Nanobody variants against a Methanoregulaceae acylphosphatase

The nanobody covers a mostly helical surface of acylphosphatase from Methanoregulaceae. Two helical stretches present a mixture of hydrophobic and charged side chains, and the surface continues into an acid-rich loop.

Target sequence: MKKVLVRVRGRVQGVGFRYFVRDAAMIHGVTGWVKNNPDGSVSVAASGEEGILRDFLQDLWAKDDPIIRVNAMHTEWHDADNPGEGFEIRR

Starting nanobody: QLQLVESGGGLVQAGGSLRLSCTASGSTSAEGWFRQGPGKEREFVASIRVSDGVTYYVDSVKGRFTISRDNAKNTLYLQMNSLKSEDTAVYYCAAFDSDGSDGRLHWGKGTRVTVSS

All structures and changes in binding described here come from computation, and none from laboratory measurement. Residues are numbered sequentially along each chain, without an antibody numbering scheme.

In the starting model, binder residues F34, S47 and L105 gather around target I27, while binder F96 lies against target F20, A24 and D59. Target D23 forms a salt bridge with binder R42 and touches binder F34 and W107. Each variant carries a mutation in the nanobody and is compared with the parent, the best design up to that point.

1. Q: What does S47I do to the starting design? A: It is predicted to impair binding severely. Binder S47 touches target I27 and hydrogen-bonds to its backbone. Isoleucine removes the hydroxyl and adds bulk, either of which may matter, but the variant has no reliable pose from which to read new contacts. The starting design remains the parent.

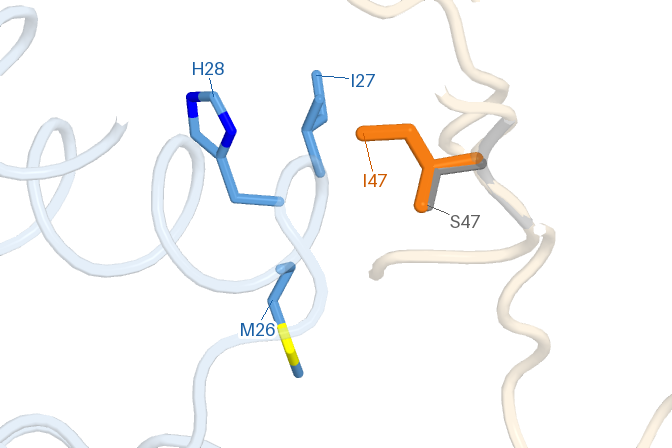
S47I laid onto the parent's pose near target M26, I27 and H28, with the old side chain gray, the new one orange and target residues blue. Each close-up shows one of several predicted models, with close polar atoms joined by dashes; a bond that most other predictions lack is treated as absent in the text.

2. Q: How does L105F fare? A: This variant is predicted to bind far worse. Binder L105 rests against target I27, and with phenylalanine there the complex cannot be modelled with confidence. Both side chains are hydrophobic, so the trouble probably lies in the size or flat shape of the ring. Leucine stays.

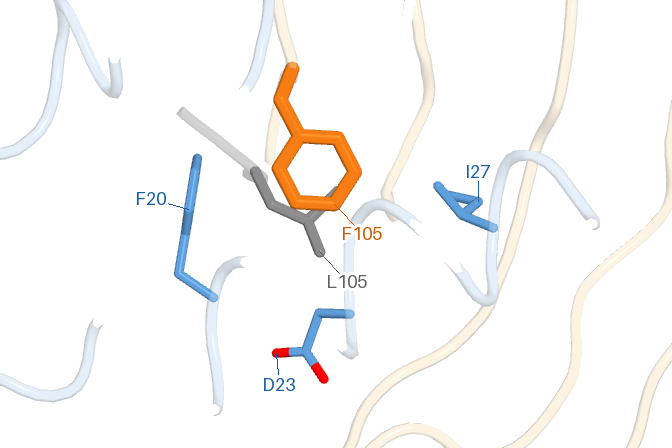
L105F beside target F20, D23 and I27.

3. Q: What is the effect of S47D? A: Predicted binding is much worse, and the pose is uncertain. Serine can donate a hydrogen bond to the backbone of target I27, whereas a charged aspartate cannot. Since isoleucine also does badly, the position seems to need a small side chain, perhaps the hydroxyl itself. S47 is retained.

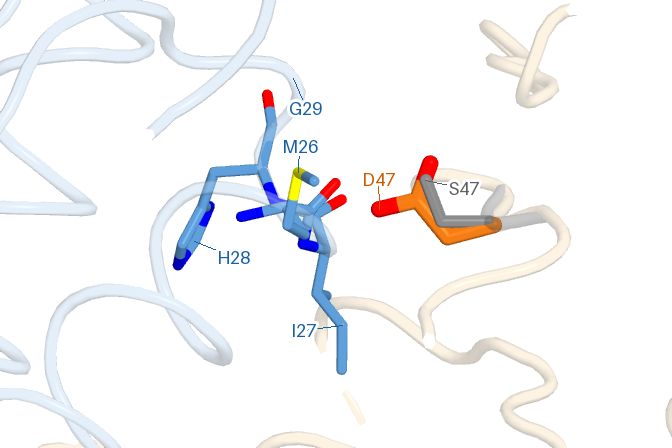
S47D laid onto the parent's pose, with target M26, I27, H28 and G29.

4. Q: What follows from F96K? A: The mutation is predicted to impair binding and is dropped. The phenylalanine ring contacts target F20, A24 and D59. Lysine instead touches target I27 and forms a salt bridge with D59, while the backbone hydrogen bond between binder D102 and target K63 disappears. The new charge pair apparently does not repay these losses.

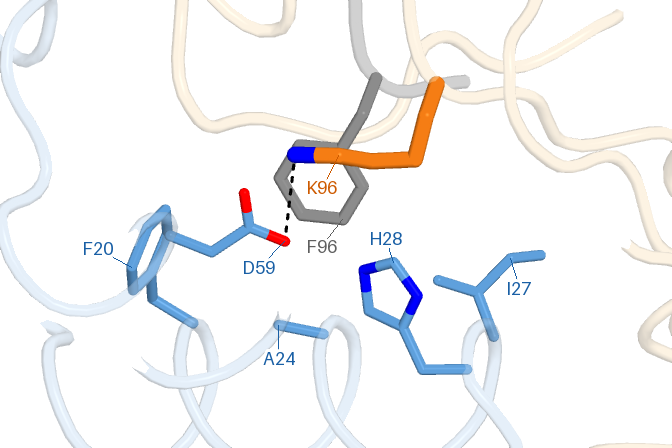
F96K among target F20, A24, I27, H28 and D59.

5. Q: How does G103T compare with the parent? A: It is predicted to bind better and becomes the parent. Glycine only grazes target F20, D59, A62 and K63. Threonine sits against D59 and K63 and hydrogen-bonds to the backbone of A62 and K63. The main-chain bond to target K63 passes from binder D102 to T103, and binder R104 gains contact with target D65. A short, hydroxyl-bearing side chain likely helps anchor the binder to this target loop.

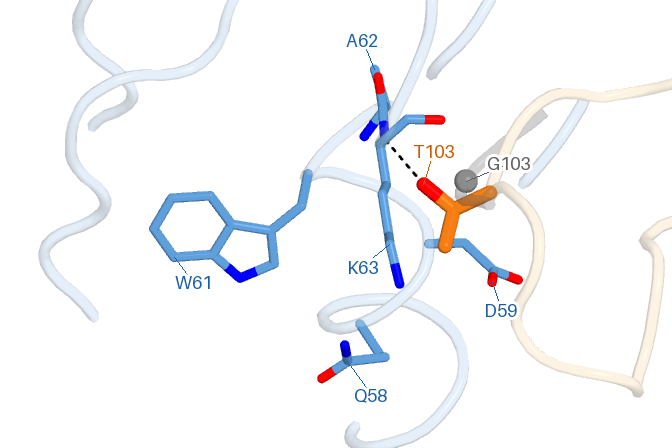
G103T with target Q58, D59, W61, A62 and K63.

6. Q: What happens with L105G? A: A large loss of binding is predicted. In the new parent, binder L105 contacts target F20, D23 and I27. Glycine has no side chain to fill that space, which plausibly leaves a gap over the helix, although no dependable pose emerges to confirm it. The parent keeps leucine.

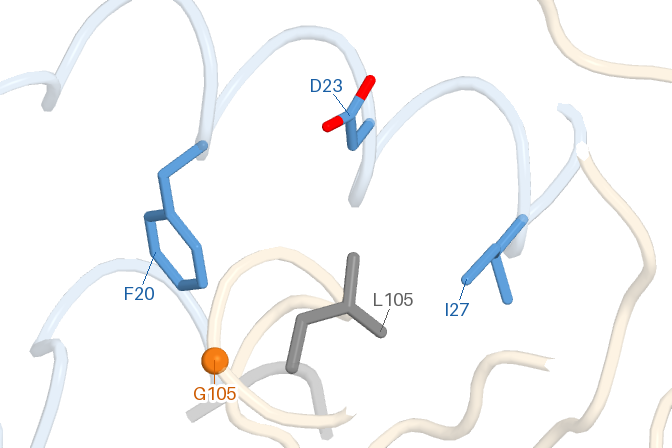
L105G laid onto the parent's pose, near target F20, D23 and I27.

7. Q: Does E31N alter predicted binding? A: Yes, the variant is predicted to bind worse and is set aside. The mutation shortens the side chain and removes a negative charge, yet both glutamate and asparagine merely brush target I27. The contacts do not explain the result.

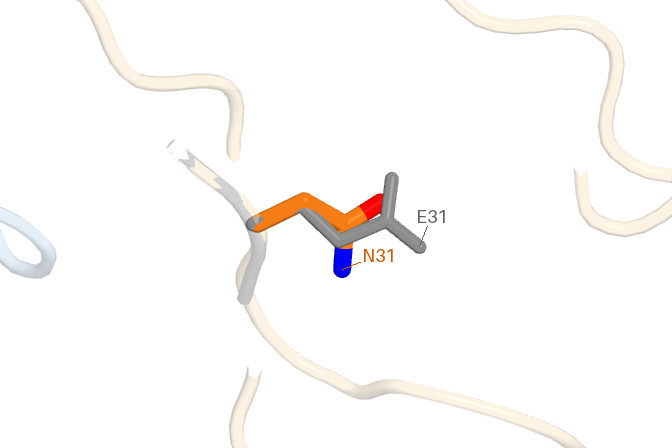
E31N, with no target residue close enough to be drawn.

8. Q: What does F96R do? A: It is predicted to impair binding greatly. In this parent, binder F96 touches target F20, A24, I27 and D59, while the arginine variant has no trustworthy placement. Taken with F96K, this suggests that the largely hydrophobic patch suits a ring better than a positive charge, despite the nearby acid. F96 stays.

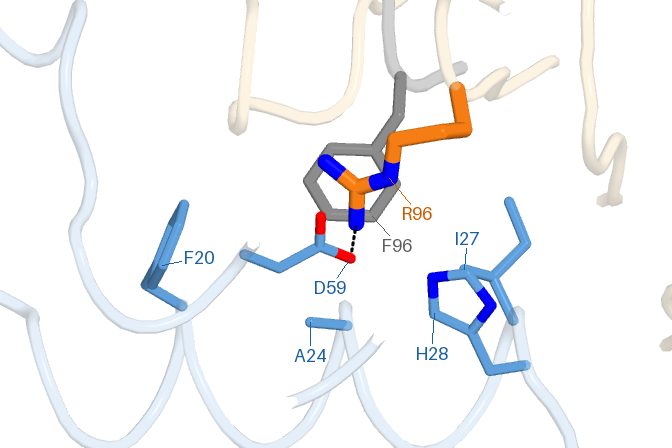
F96R among target F20, A24, I27, H28 and D59.

9. Q: How does Y56T fare? A: Worse binding is predicted, so tyrosine is kept. Its ring lies over target H28 and G29, whereas threonine scarcely reaches G29. Elsewhere, binder S47 gains a hydrogen bond to the backbone of target M26, and binder F96 trades target I27 for H28. Threonine is probably too short to replace the ring's coverage.

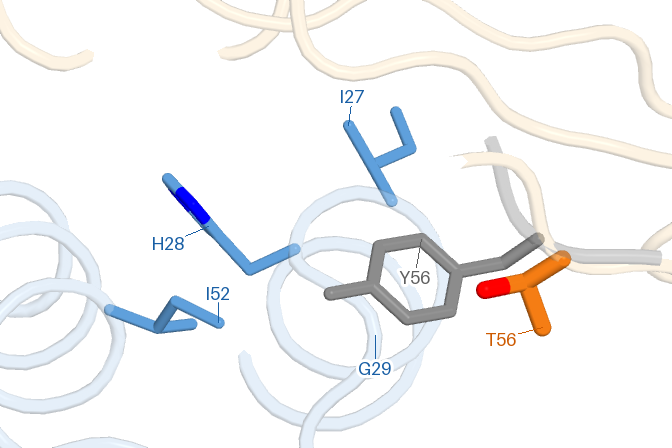
Y56T near target I27, H28, G29 and I52.

10. Q: What is the effect of D102N? A: Predicted binding is essentially unchanged, and the parent stands. With T103 in place, binder D102 makes only glancing contact with target K63 and D64, and asparagine does the same. At this side-chain length, the charge appears to matter little.

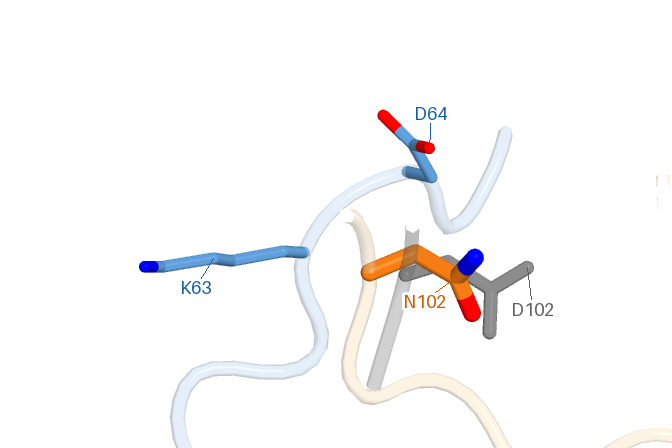
D102N beside target K63 and D64.

11. Q: What does L105F do in the parent carrying T103? A: It is again predicted to bind far worse and is discarded. Leucine here meets target F20, D23 and I27, while phenylalanine leaves the binding mode unresolved. The extra contacts at binder position 103 do not seem to make the ring acceptable.

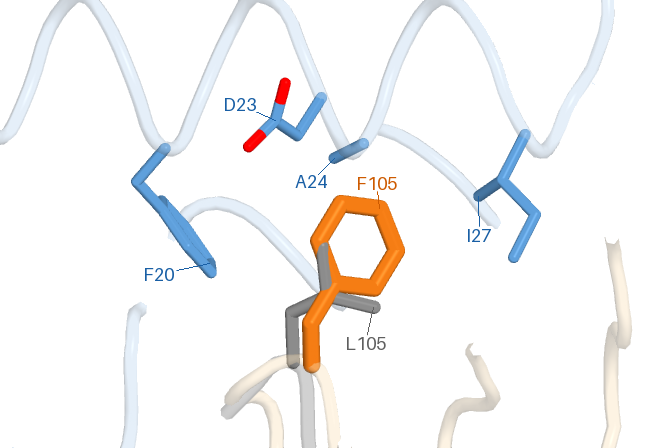
L105F with target F20, D23, A24 and I27.

12. Q: What follows from L105K? A: This mutation is predicted to impair binding sharply and is not kept. Lysine could in principle pair with target D23, but no credible pose supports that. Leucine's other partners, target F20 and I27, are hydrophobic and would likely be poor company for a charged amine.

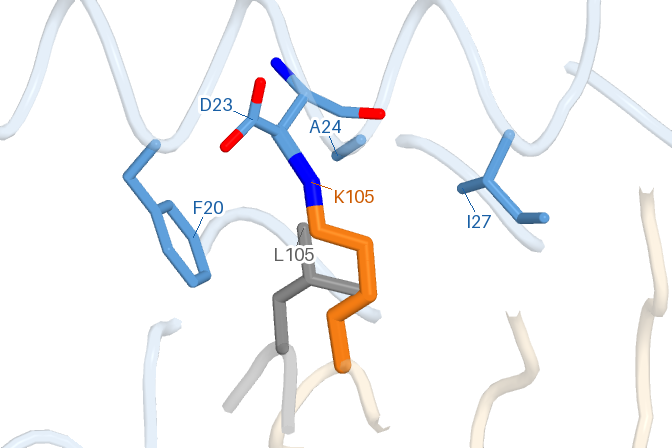
L105K with target F20, D23, A24 and I27.

13. Q: How does L105H compare with the parent? A: Much worse binding is predicted, with no settled pose. Histidine offers a polar ring where leucine fits against target F20, D23 and I27. Alongside glycine, phenylalanine and lysine, it suggests that both leucine's shape and its nonpolar character count. L105 remains.

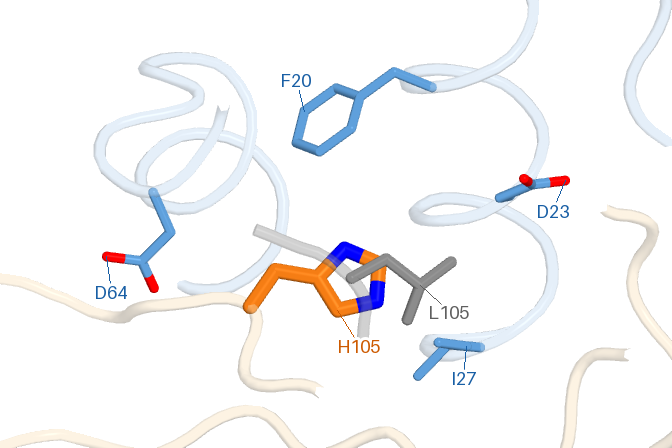
L105H near target F20, D23, I27 and D64.

14. Q: What happens with D102E? A: The variant is predicted to bind worse, so aspartate stays. Where aspartate skims target K63 and D64, the longer glutamate presses against D64 and brings two negative charges together. Binder R104 also loses its contacts with target D64 and D65. Repulsion at this longer reach is a likely cause, consistent with the neutral result for the shorter asparagine.

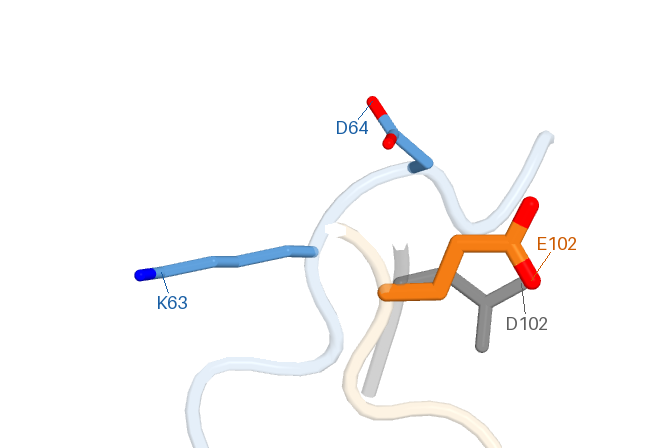
D102E beside target K63 and D64.

15. Q: What does A30V do? A: It is predicted to improve binding greatly and joins T103 in the parent. Alanine hardly reaches target I27 and H28, while valine settles against I27. Around it, binder F44 gains contact with target I27 and binder F96 with target H28, though binder L105 loses target I27. The added methyl groups probably fill spare room in this hydrophobic cluster.

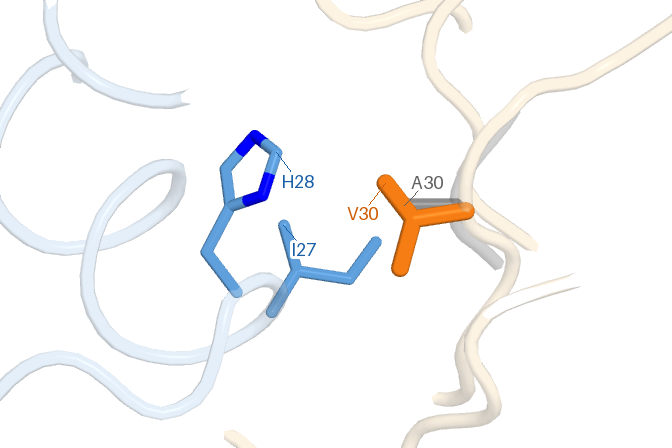
A30V next to target I27 and H28.

16. Q: What is the effect of V30L? A: The variant is predicted to bind far worse, and valine is retained. Valine fits against target I27, but the leucine variant cannot be placed reliably. The series suggests a tight size window, with alanine underfilling the space and leucine too long or branched in an unsuitable place.

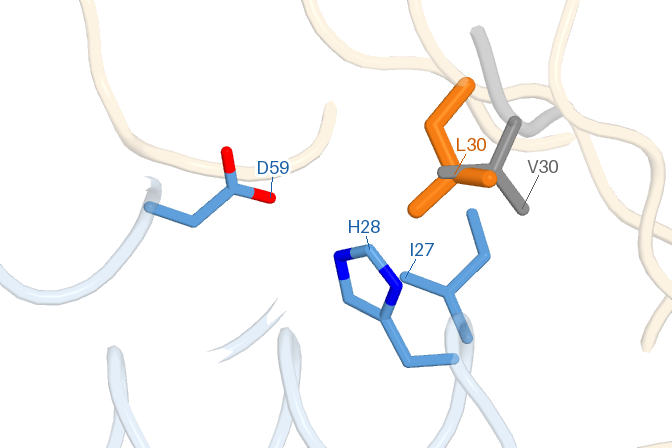
V30L near target I27, H28 and D59.

17. Q: How does G100R fare? A: Better binding is predicted, and R100 is carried forward with V30 and T103. Glycine has only a marginal contact with target K63. Arginine lies along target D55 and Q58, hydrogen-bonds to the backbone of D55 and forms salt bridges with D55 and D59. Its length and positive charge seem well matched to acids one helical turn apart.

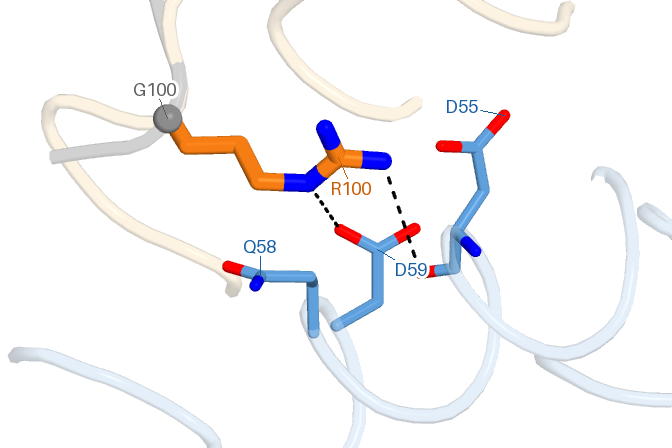
G100R with target D55, Q58 and D59.

18. Q: What follows from Y56F? A: The variant is predicted to bind about as well as the parent, which keeps tyrosine. Phenylalanine preserves the contacts with target H28 and G29 and adds one with I52. Set beside Y56T, this implies that the ring does the useful work and its hydroxyl is dispensable.

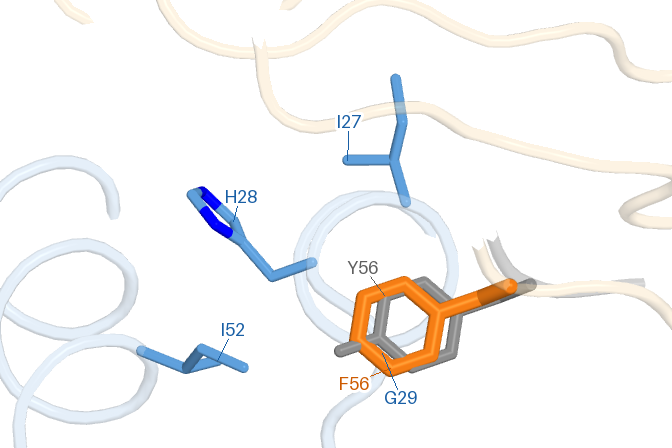
Y56F near target I27, H28, G29 and I52.

19. Q: What happens with S101D? A: Predicted binding stays about level, and the mutation is not adopted. Serine and aspartate both touch target K63 and D64 only lightly. Binder R104 gains a salt bridge with target D64, while binder R100 loses its bridge to target D55 and binder D102 loses contact with target D64. These shifts may cancel out.

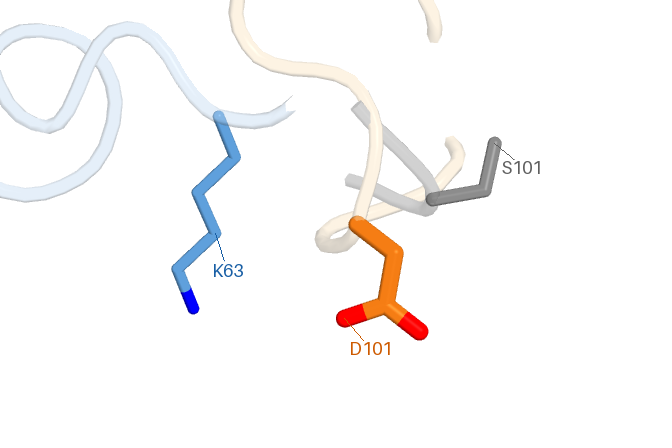
S101D beside target K63.

The best design overall is A30V+G100R+G103T. It has a confidently modelled interface and is predicted to bind far better than the starting nanobody.

Final nanobody: QLQLVESGGGLVQAGGSLRLSCTASGSTSVEGWFRQGPGKEREFVASIRVSDGVTYYVDSVKGRFTISRDNAKNTLYLQMNSLKSEDTAVYYCAAFDSDRSDTRLHWGKGTRVTVSS

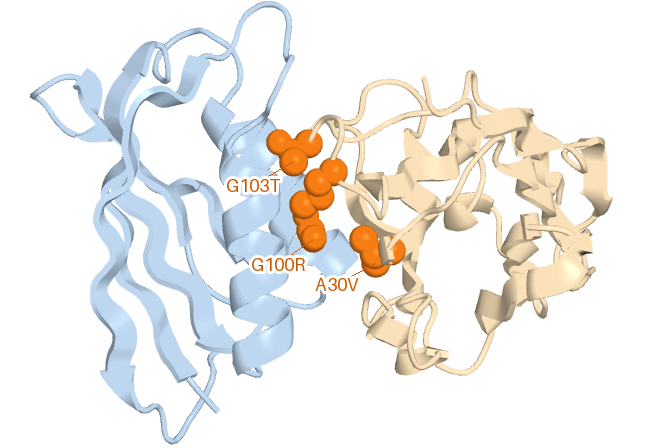
The whole final complex, with the target pale blue, the binder pale orange and the side chains of A30V+G100R+G103T as orange spheres.

What does this target want from a binder? The predictions favor a closely fitted, mostly hydrophobic cover for the helix carrying target F20, A24 and I27. On the binder, that means valine at 30, phenylalanine at 96 and leucine at 105, with a small serine at 47 bonding to the target backbone and an aromatic ring at 56 over target H28 and G29. Binder F34, F44 and W107 also touch this helix in the final model, and binder E41 and R42 pair with target R22 and D23 respectively, though no variant tests these positions.

Beside that core, the predictions favor specific polar contacts: arginine at binder position 100 for target D55 and D59, and threonine at 103 for the backbone of target A62 and K63. They tolerate Y56F, S101D and D102N without clear gain. They disfavor positive charge at binder position 96, isoleucine or aspartate at 47, leucine at 30, loss of the ring at 56 and every replacement tried at 105. They also argue against a longer acid at 102, next to target D64, and against E31N, for reasons the contacts do not reveal.